# Side-chain changes in a minibinder against a bacterial DNA repair methyltransferase

The starting design is a helical minibinder of 77 residues, modelled against a bacterial methylated-DNA--protein-cysteine methyltransferase. Every structure and binding outcome described here is computed, and none is measured.

Target sequence: MTTQILVSRFPSPVGPLSLATVDDQLVHLDFDDNEERMHMLQKRRFRQPEWREQPNSAPGTIIEWLDAYFSGVIKPLPWKDIRLTGTEFQQQVWQGLTGIPAGEHRSYSALANTLGNPKAVRAVARANALNPIAILIPCHRVIGANGTLTGYAGGLERKAWLLDHESRNLKRV

Starting design: MDELYRAFRRYRPLADRLFDRLRRRIGGYTREQAIEALALDFVAKNPELFDDDSVDEPTYEELERRVDAFLDRRLSQ

A model of the two together, with the target as the first chain:
């Protein structure tokens, strides 16, 4: 059985974003210079994937979330429109990332501790690097213990931008 | 991940130049922190090699060649 993966674009301050949708659920969000990464990561998760460019195919709640985010407003994640593809451990790590508030950051070891597996720091770092849904799943909020930025699929400039945006531009009530 | 860190730790004059660039650009990195940052960037850019459930783990030799190409690309940037 063939799986249709629909790709659409979202313009953003960090460049165009590529959004991949299956059965009306977002399965991947990446930067437009990472389309090969997106294909490589997702092709093993779906049976006979067929990639198709289709404007406006992303769930409306995802578009609304991204619009709000870049305007400085953090909405709750629309989980019913998100489909995490990955192992149980990977999904635990990615879901754990969503517990890091915008404007904050954590070390890999702190995240591993929160997940109840303090000896798995390298495995947590590996899962963080394989995050299929940038920005919504905030892997950019994990940094080195001494405050150093570590690897990010979108590049360290985008990682710094996202962290700075969350620090400076969130609406304070 | 052990084999990837081993590939990055192996003596390569080109890798040392990139580690020095990272330390100068960002500051505060030890050599091991630079290796960790580059290895994680490598993982993010090569997801097919590190996804847990559906591929044989790459051998050290496969990783060594890909790490060399990765380092060359980063140095040209």
């Amino acid at each position: 059985m063939t799986t249709q993966i629909l790709v659409s674009r979202f313009p953003s301050p960090v460049g165009p974003l590529s959004l991949a949708t299956v059965d009306d659920q977002l399965v991947h969000l990446d930067f437009d210079d990472n389309e090969e990464r997106m294909h490589m990561l997702q092709k093993r998760r779906f049976r006979q994937p067929e990639w198709r460019e289709q404007p406006n195919s992303a769930p409306g709640t995802i578009i609304e979330w991204l619009d709000a985010y870049f305007s400085g407003v953090i909405k709750p994640l629309p989980w019913k429109d998100i489909r995490l593809t990955g192992t149980e451990f990977q999904q635990q790590v990615w879901q754990g990332l969503t517990g890091i508030p915008a404007g904050e950051h954590r070390s890999y070891s702190a995240l591993a501790n929160t997940l109840g597996n303090p000896k798995a720091v390298r495995a947590v770092a590996r899962a963080n690097a394989l995050n299929p849904i940038a920005i919504l799943i905030p892997c950019h909020r994990v940094i080195g213990a001494n405050g150093t930025l570590t690897g990010y699929a979108g590049g360290l400039e985008r990682k710094a931008w996202l962290l700075d945006h969350e620090s400076r531009n969130l609406k304070r009530v | 991940m052990d084999e990837l860190y081993r590939a990055f730790r192996r003596y390569r004059p080109l890798a040392d130049r990139l580690f020095d660039r990272l330390r100068r650009r960002i500051g505060g990195y030890t050599r091991e922190q630079a290796i960790e940052a580059l290895a994680l960037d490598f993982v993010a850019k090569n997801p097919e090699l590190f996804d847990d459930d559906s591929v044989d783990e790459p051998t050290y030799e496969e990783l060594e060649r890909r790490v060399d190409a990765f380092l060359d690309r980063r140095l040209s940037q």

The binder's second helix lies at the centre of the interface, setting Ala37, Leu40, Val43 and Ala44 against target Thr150, Tyr108, Ala125, Ala129, Leu130 and Ala153. The following loop meets a largely basic patch that includes target Arg37, Arg44, Arg45 and Arg126. On the first helix, Asp2 pairs with target Arg122 and Arg25 with target Glu157. Each round alters the best design so far, called the parent.

## Round 1: K45E, E48R, S54L

With K45E, E48R and S54L, predicted affinity falls. In the parent, Lys45 hydrogen-bonds to the backbone of target Ala153, Glu48 rests on target Met40, and Ser54 bonds to target Arg44. The variant cannot be placed reliably, so repulsion between its new arginine and the basic patch is only a possibility.

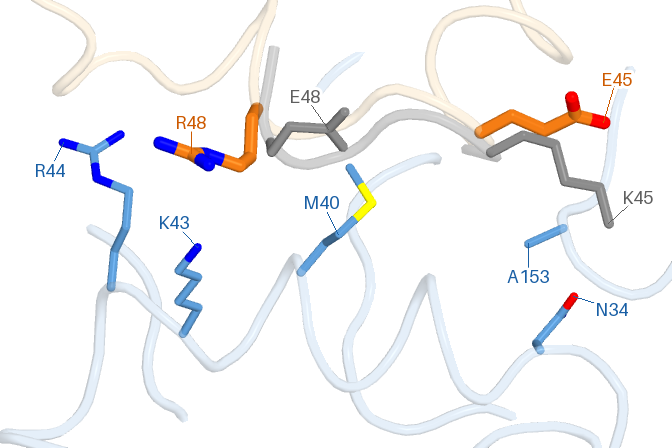
E48R and K45E near target Met40, Arg44 and Ala153, with old side chains gray, new ones orange and target residues blue. These views use one predicted model apiece and draw its polar contacts as dashes; a bond that most other predictions lack is treated as absent in the text.

## Round 2: M1Q, Y29S, D51E, D52Y

The combination M1Q, Y29S, D51E and D52Y ranks lower, and its position on the target is uncertain. It removes the charge that pairs binder Asp52 with target Arg126 and the Tyr29 ring that lies against target Thr148. Either loss could contribute.

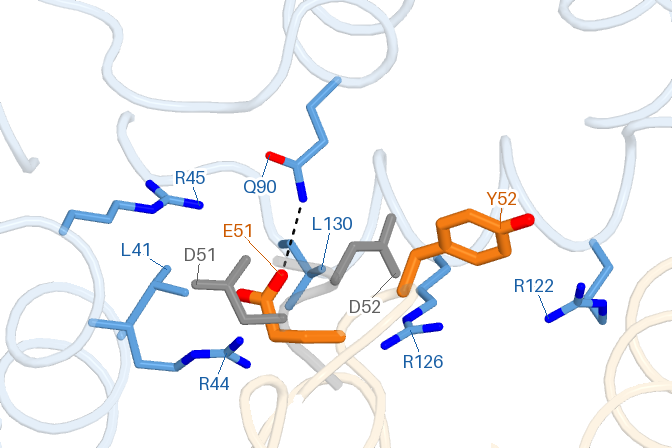
D51E and D52Y beside target Arg45, Gln90 and Arg126.

## Round 3: L14R, Q33D, K45M, E48H

Together, L14R, Q33D, K45M and E48H are predicted to strengthen binding greatly. Where Leu14 has no stable contact, Arg14 reaches the backbone of target Tyr152 with a hydrogen bond. Binder Asp33 turns a glancing contact with target Asn146 into a hydrogen bond. Met45 packs against target Ala153 in place of lysine's polar link, and His48 keeps the contact with target Met40.

The binder also shifts: its Leu18 meets target Leu156, its Arg25 leaves target Glu157 for Asn146 and Thr148, and its Asp2 parts from target Arg122. Better anchoring along the target's loop plausibly helps, though no single change can be credited. This variant becomes the parent.

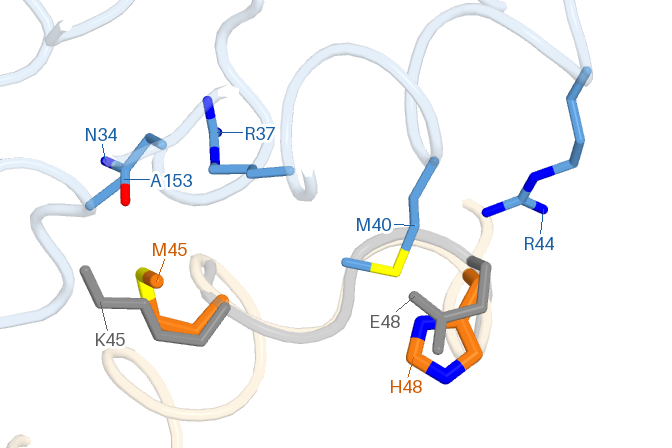
K45M and E48H with target Arg37, Met40 and Ala153.

## Round 4: R14Y, A37I, D52H, E64K

Predicted affinity falls sharply with R14Y, A37I, D52H and E64K, and no dependable arrangement emerges. The changes remove the newly bonded Arg14 and reverse the charge of Glu64, a partner of target Arg122. Branched isoleucine may also crowd the place where Ala37 meets target Thr150.

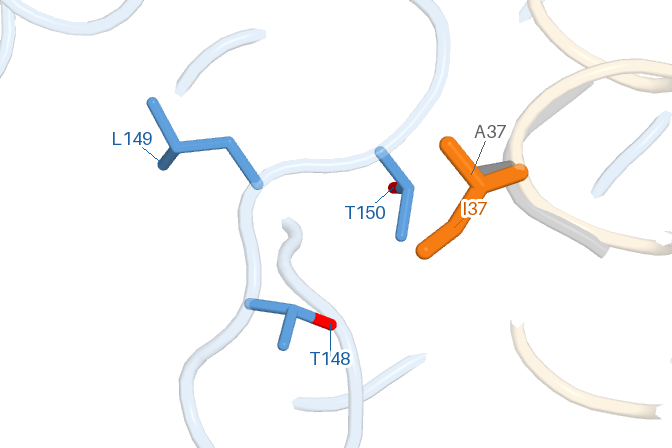
A37I beside target Thr148, Leu149 and Thr150.

## Round 5: L40M, D41H, E57L, E61D

The variant carrying L40M, D41H, E57L and E61D underperforms badly in silico. Met40 retains leucine's contacts with target Tyr108 and Ala125 but not Arg126, and Leu57 cannot reproduce glutamate's salt bridges to target Arg122 and Arg126. Binder Arg14 and Arg25 lose hydrogen bonds too. A new bridge from Asp61 to target Arg122 apparently does not compensate.

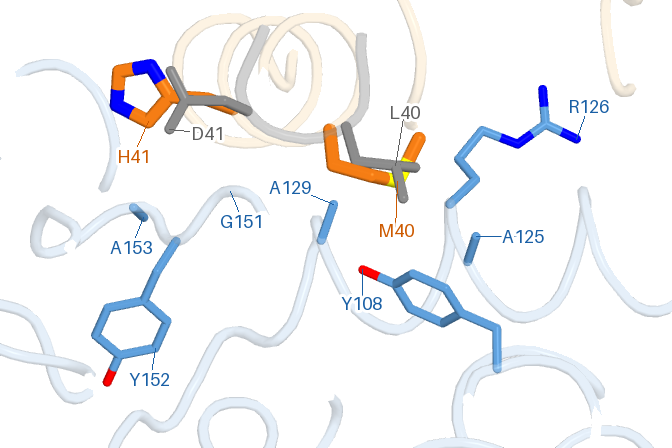
L40M and D41H among target Tyr108, Ala125, Arg126, Gly151 and Tyr152.

## Round 6: L18E, R21V, D53E

With L18E, R21V and D53E, predicted affinity rises. Asp53 only grazes target Arg126, whereas the longer Glu53 hydrogen-bonds to target Thr87 and lies against target Phe89. Glu18 exchanges leucine's packing on target Leu156 for a bond to its backbone and a contact with target Gly155. Val21 still touches target Leu156 and Glu157, while binder Arg24 and Arg25 take over the charge pairing with Glu157.

The gain may come from the reach of the glutamates, the rearranged salt bridges, or both. All three changes pass into the new parent.

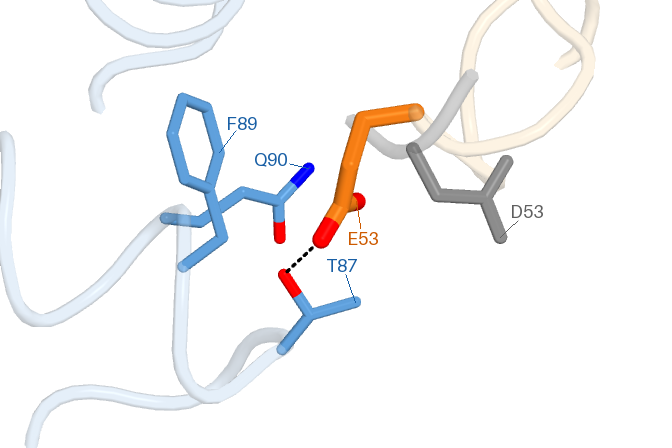
D53E with target Thr87, Phe89 and Gln90.

## Round 7: A37K, P47E, E57Q

A37K, P47E and E57Q are predicted to impair binding severely. The model finds no convincing placement, leaving only the parent's contacts as a guide. There, Ala37 sits close enough for a backbone-to-backbone hydrogen bond with target Gly151, and Pro47 nestles against target Arg37, Met40 and Leu41. Long charged replacements may suit neither site, and Gln57 lacks the charge that complements the target's arginines.

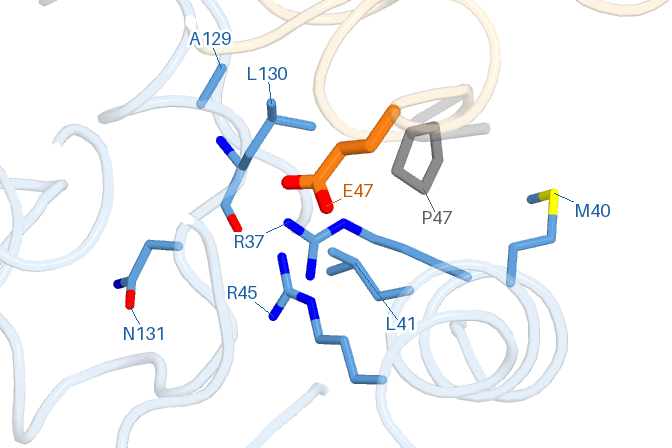
P47E, overlaid on the parent's pose, near target Arg37, Met40 and Leu41.

## Round 8: A37R, E53M, E57N, Y60E

The set A37R, E53M, E57N and Y60E ranks far lower, with its binding geometry unresolved. Binder position 37 again gains bulk and position 57 loses charge. Met53 lacks the carboxylate that suits target Thr87, and Glu60 lacks the ring that covers target Arg122 and Arg126. Their separate effects cannot be distinguished.

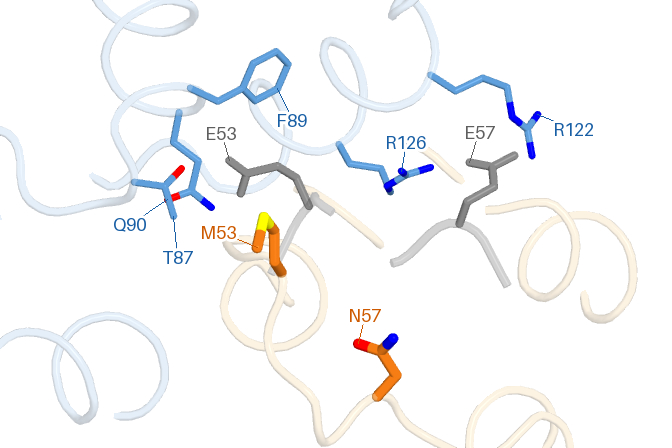
E53M and E57N, overlaid on the parent's pose, with target Thr87, Phe89, Arg122 and Arg126.

## Round 9: L22M, E61R, E64K

L22M, E61R and E64K are predicted to weaken binding. Met22 makes fuller contact with target Leu156, and binder Asp52 gains salt bridges to target Arg44 and Arg45. However, Lys64 gives up the bridge to target Arg122, and binder Glu36 leaves target Tyr108 and Thr150. Making the third helix more positive opposite an arginine probably outweighs the gains.

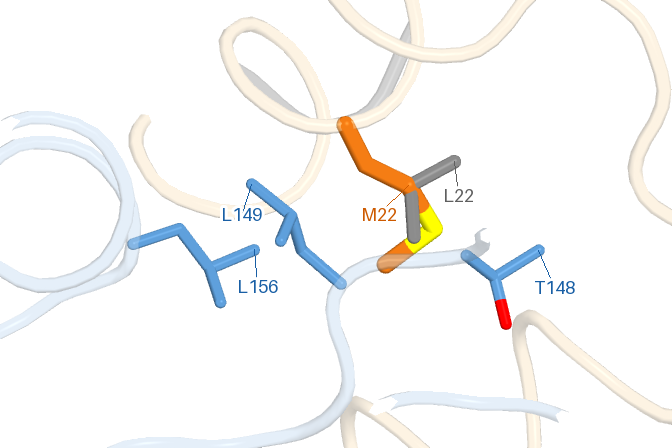
L22M beside target Thr148, Leu149 and Leu156.

## Round 10: V21K, A37S, L40I, P47W

Predicted affinity falls steeply with V21K, A37S, L40I and P47W. All four replace nonpolar residues that touch the target in the parent, and the variant has no trustworthy docked position. Tryptophan may be too large for proline's site, although the subtler changes on the second helix could also disturb a close fit.

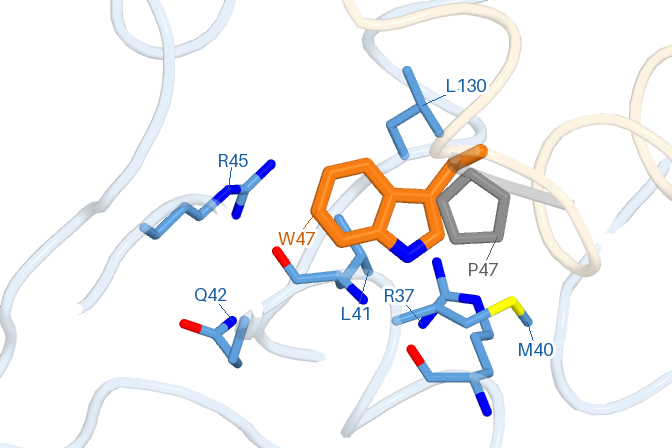
P47W, overlaid on the parent's pose, among target Arg37, Met40, Leu41 and Leu130.

## Round 11: R25D, I26V, E57N, E64R

With R25D, I26V, E57N and E64R, the design underperforms in silico. Asp25 cannot pair with target Glu157, and the shorter Val26 only brushes target Thr148. Asn57 touches target Arg126 without glutamate's salt bridges, while Arg64 brings a like charge close to target Arg122. Binder Glu61 picks up a bridge to that arginine, but the overall charge match appears poorer.

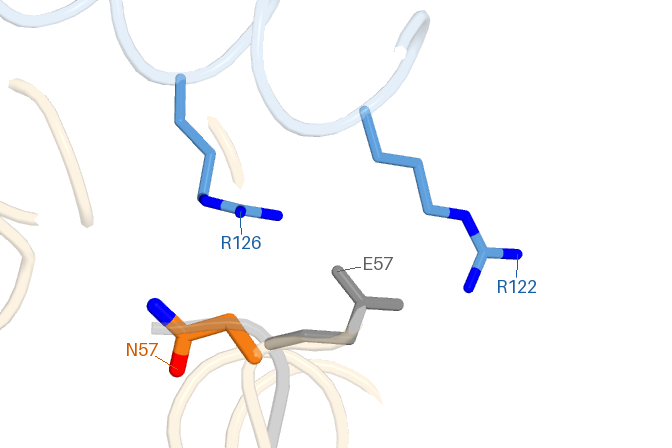
E57N opposite target Arg122 and Arg126.

## Round 12: R24P, E53H, E61M, E64N

R24P, E53H, E61M and E64N produce a design that ranks much lower. None of the new residues holds a lasting contact, so the parent's links from these positions to target Glu157, Thr87, Phe89 and Arg122 disappear. Binder Arg25 also disengages, perhaps because the adjacent proline distorts the helix.

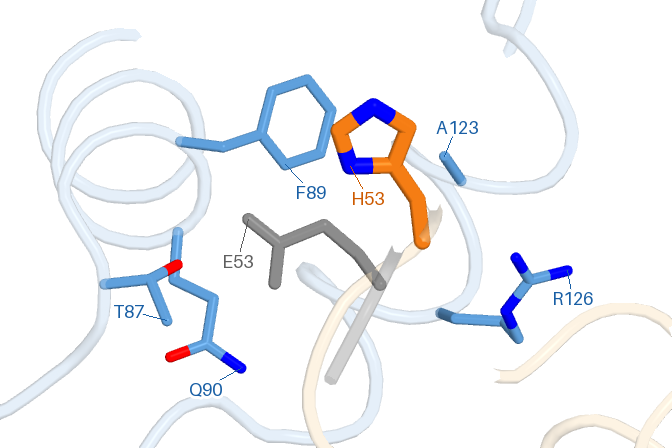
E53H near target Thr87, Phe89 and Gln90.

## Round 13: E18W, R25K, M45F, Y60F

E18W, R25K, M45F and Y60F are predicted to weaken binding greatly. The phenylalanines preserve the existing packing, and Phe45 adds target Asn34. The losses cluster on the first helix: Trp18 lacks the bond to the backbone of target Leu156, Lys25 fails to hold target Glu157 despite its charge, and Val21 loses its packing. This region is the likelier source of the decline.

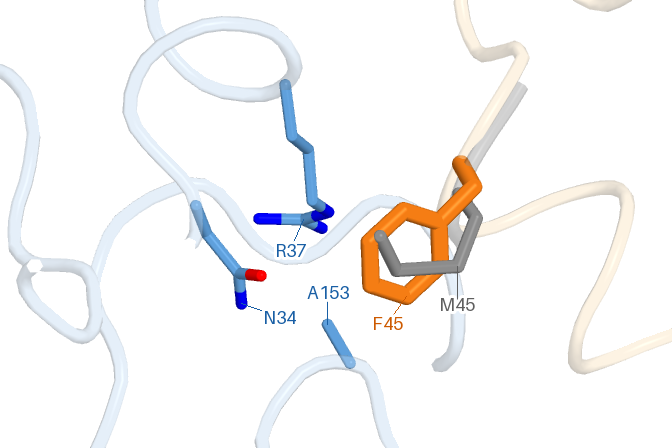
M45F with target Asn34, Arg37 and Ala153.

## Round 14: L22A, D41E, E57Y

The variant with L22A, D41E and E57Y underperforms by a wide margin in silico and yields no credible complex. Binder Leu22 and Asp41 are only marginally in contact in the parent, which directs suspicion to the loss of Glu57's salt bridges. Effects of the other changes on the binder's fold remain possible.

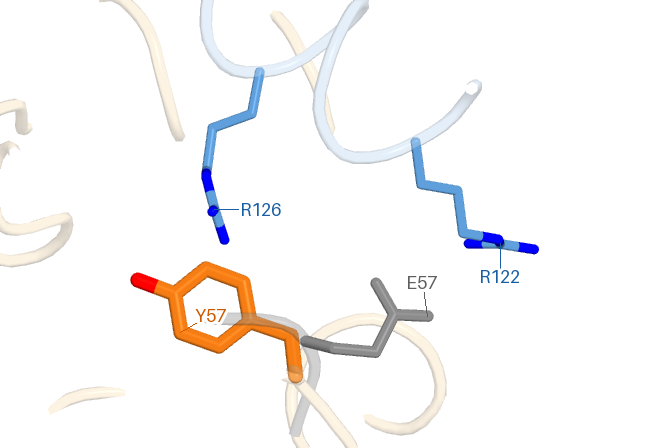
E57Y beside target Arg122 and Arg126.

## Round 15: R24N, R25N, I26V

R24N, R25N and I26V are predicted to impair binding. The short, neutral asparagines give up the salt bridges to target Glu157, and Val26 keeps target Thr148 but loses Leu149. Binder Asp33 also loses its bond to target Thr148, suggesting that this edge of the interface loosens.

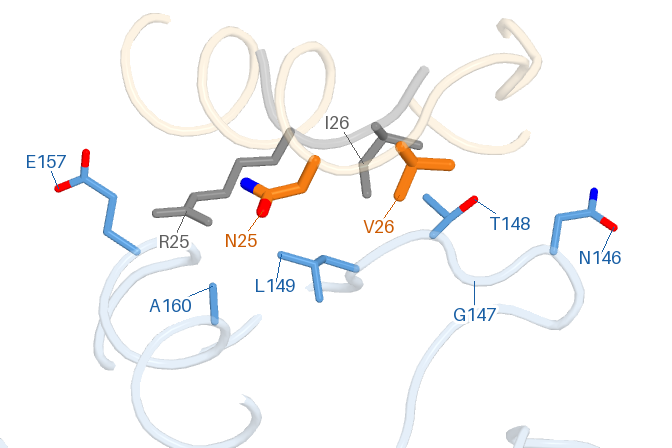
R25N and I26V near target Thr148, Leu149, Glu157 and Ala160.

## Round 16: R14K, R24Y, D33A, D51E

With R14K, R24Y, D33A and D51E, predicted affinity falls a long way, and the binding mode is left undefined. In the parent, Arg14 bonds to the backbone of target Tyr152 and Ala153, an arrangement that lysine's single amino group may not reproduce. Tyr24 also lacks the charge for target Glu157, and Ala33 the polar side chain for target Asn146 and Thr148.

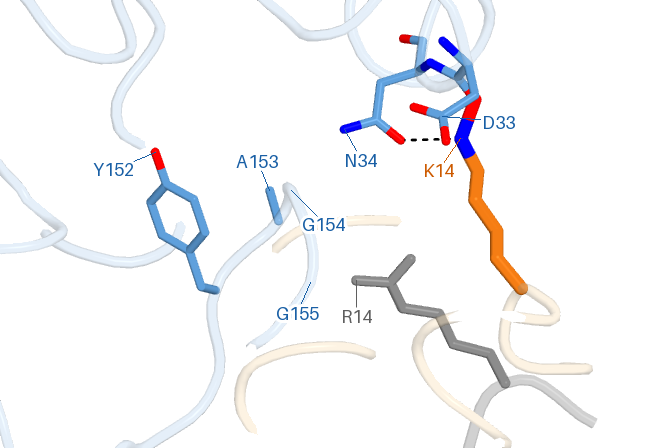
R14K beside target Tyr152, Ala153 and Gly154.

## The resulting design and what the target wants

The best design is that of round 6, which carries L14R, L18E, R21V, Q33D, K45M, E48H and D53E. It ranks far higher than the start, and its interface is predicted with confidence.

Final design: MDELYRAFRRYRPRADREFDVLRRRIGGYTREDAIEALALDFVAMNPHLFDDESVDEPTYEELERRVDAFLDRRLSQ

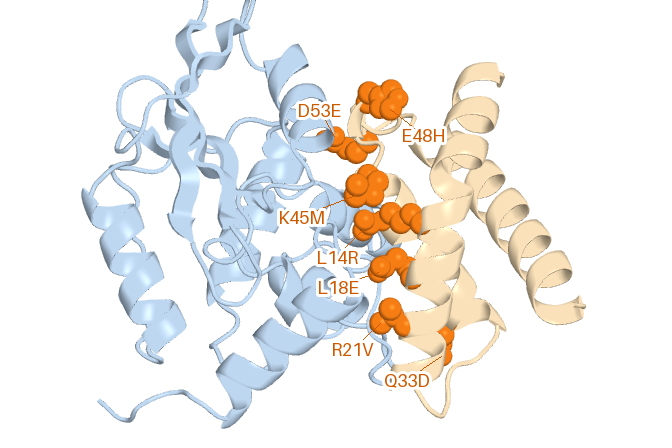
The whole final complex, with the target pale blue, the binder pale orange and side chains that differ from the start as orange spheres.

Because changes always arrive in groups, preferences at single positions are inferences. The predictions favor a compact nonpolar centre, with binder Ala37 against target Thr150, Leu40 against target Tyr108 and Ala125, Val43 and Ala44 around target Ala129, Met45 on target Ala153, and Pro47 against target Met40 and Leu41.

Around this centre they favor matched charges. Binder Glu57 and Glu64, beside the aromatic Tyr60, face the patch formed by target Arg122 and Arg126, and binder Asp51 pairs with target Arg44. Binder Arg24 and Arg25 face target Glu157. Hydrogen-bonding side chains of suitable reach complete the interface: binder Arg14, Glu18 and Asp33 engage the target stretch from Asn146 to Leu156, and binder Glu53 engages target Thr87.

The predictions argue against enlarging binder Ala37, replacing Pro47, neutralizing or reversing the acids at 53, 57 and 64, and exchanging the arginines at 14, 24 and 25. Even lysine, tried at 14 and 25, appears only in designs that rank much lower.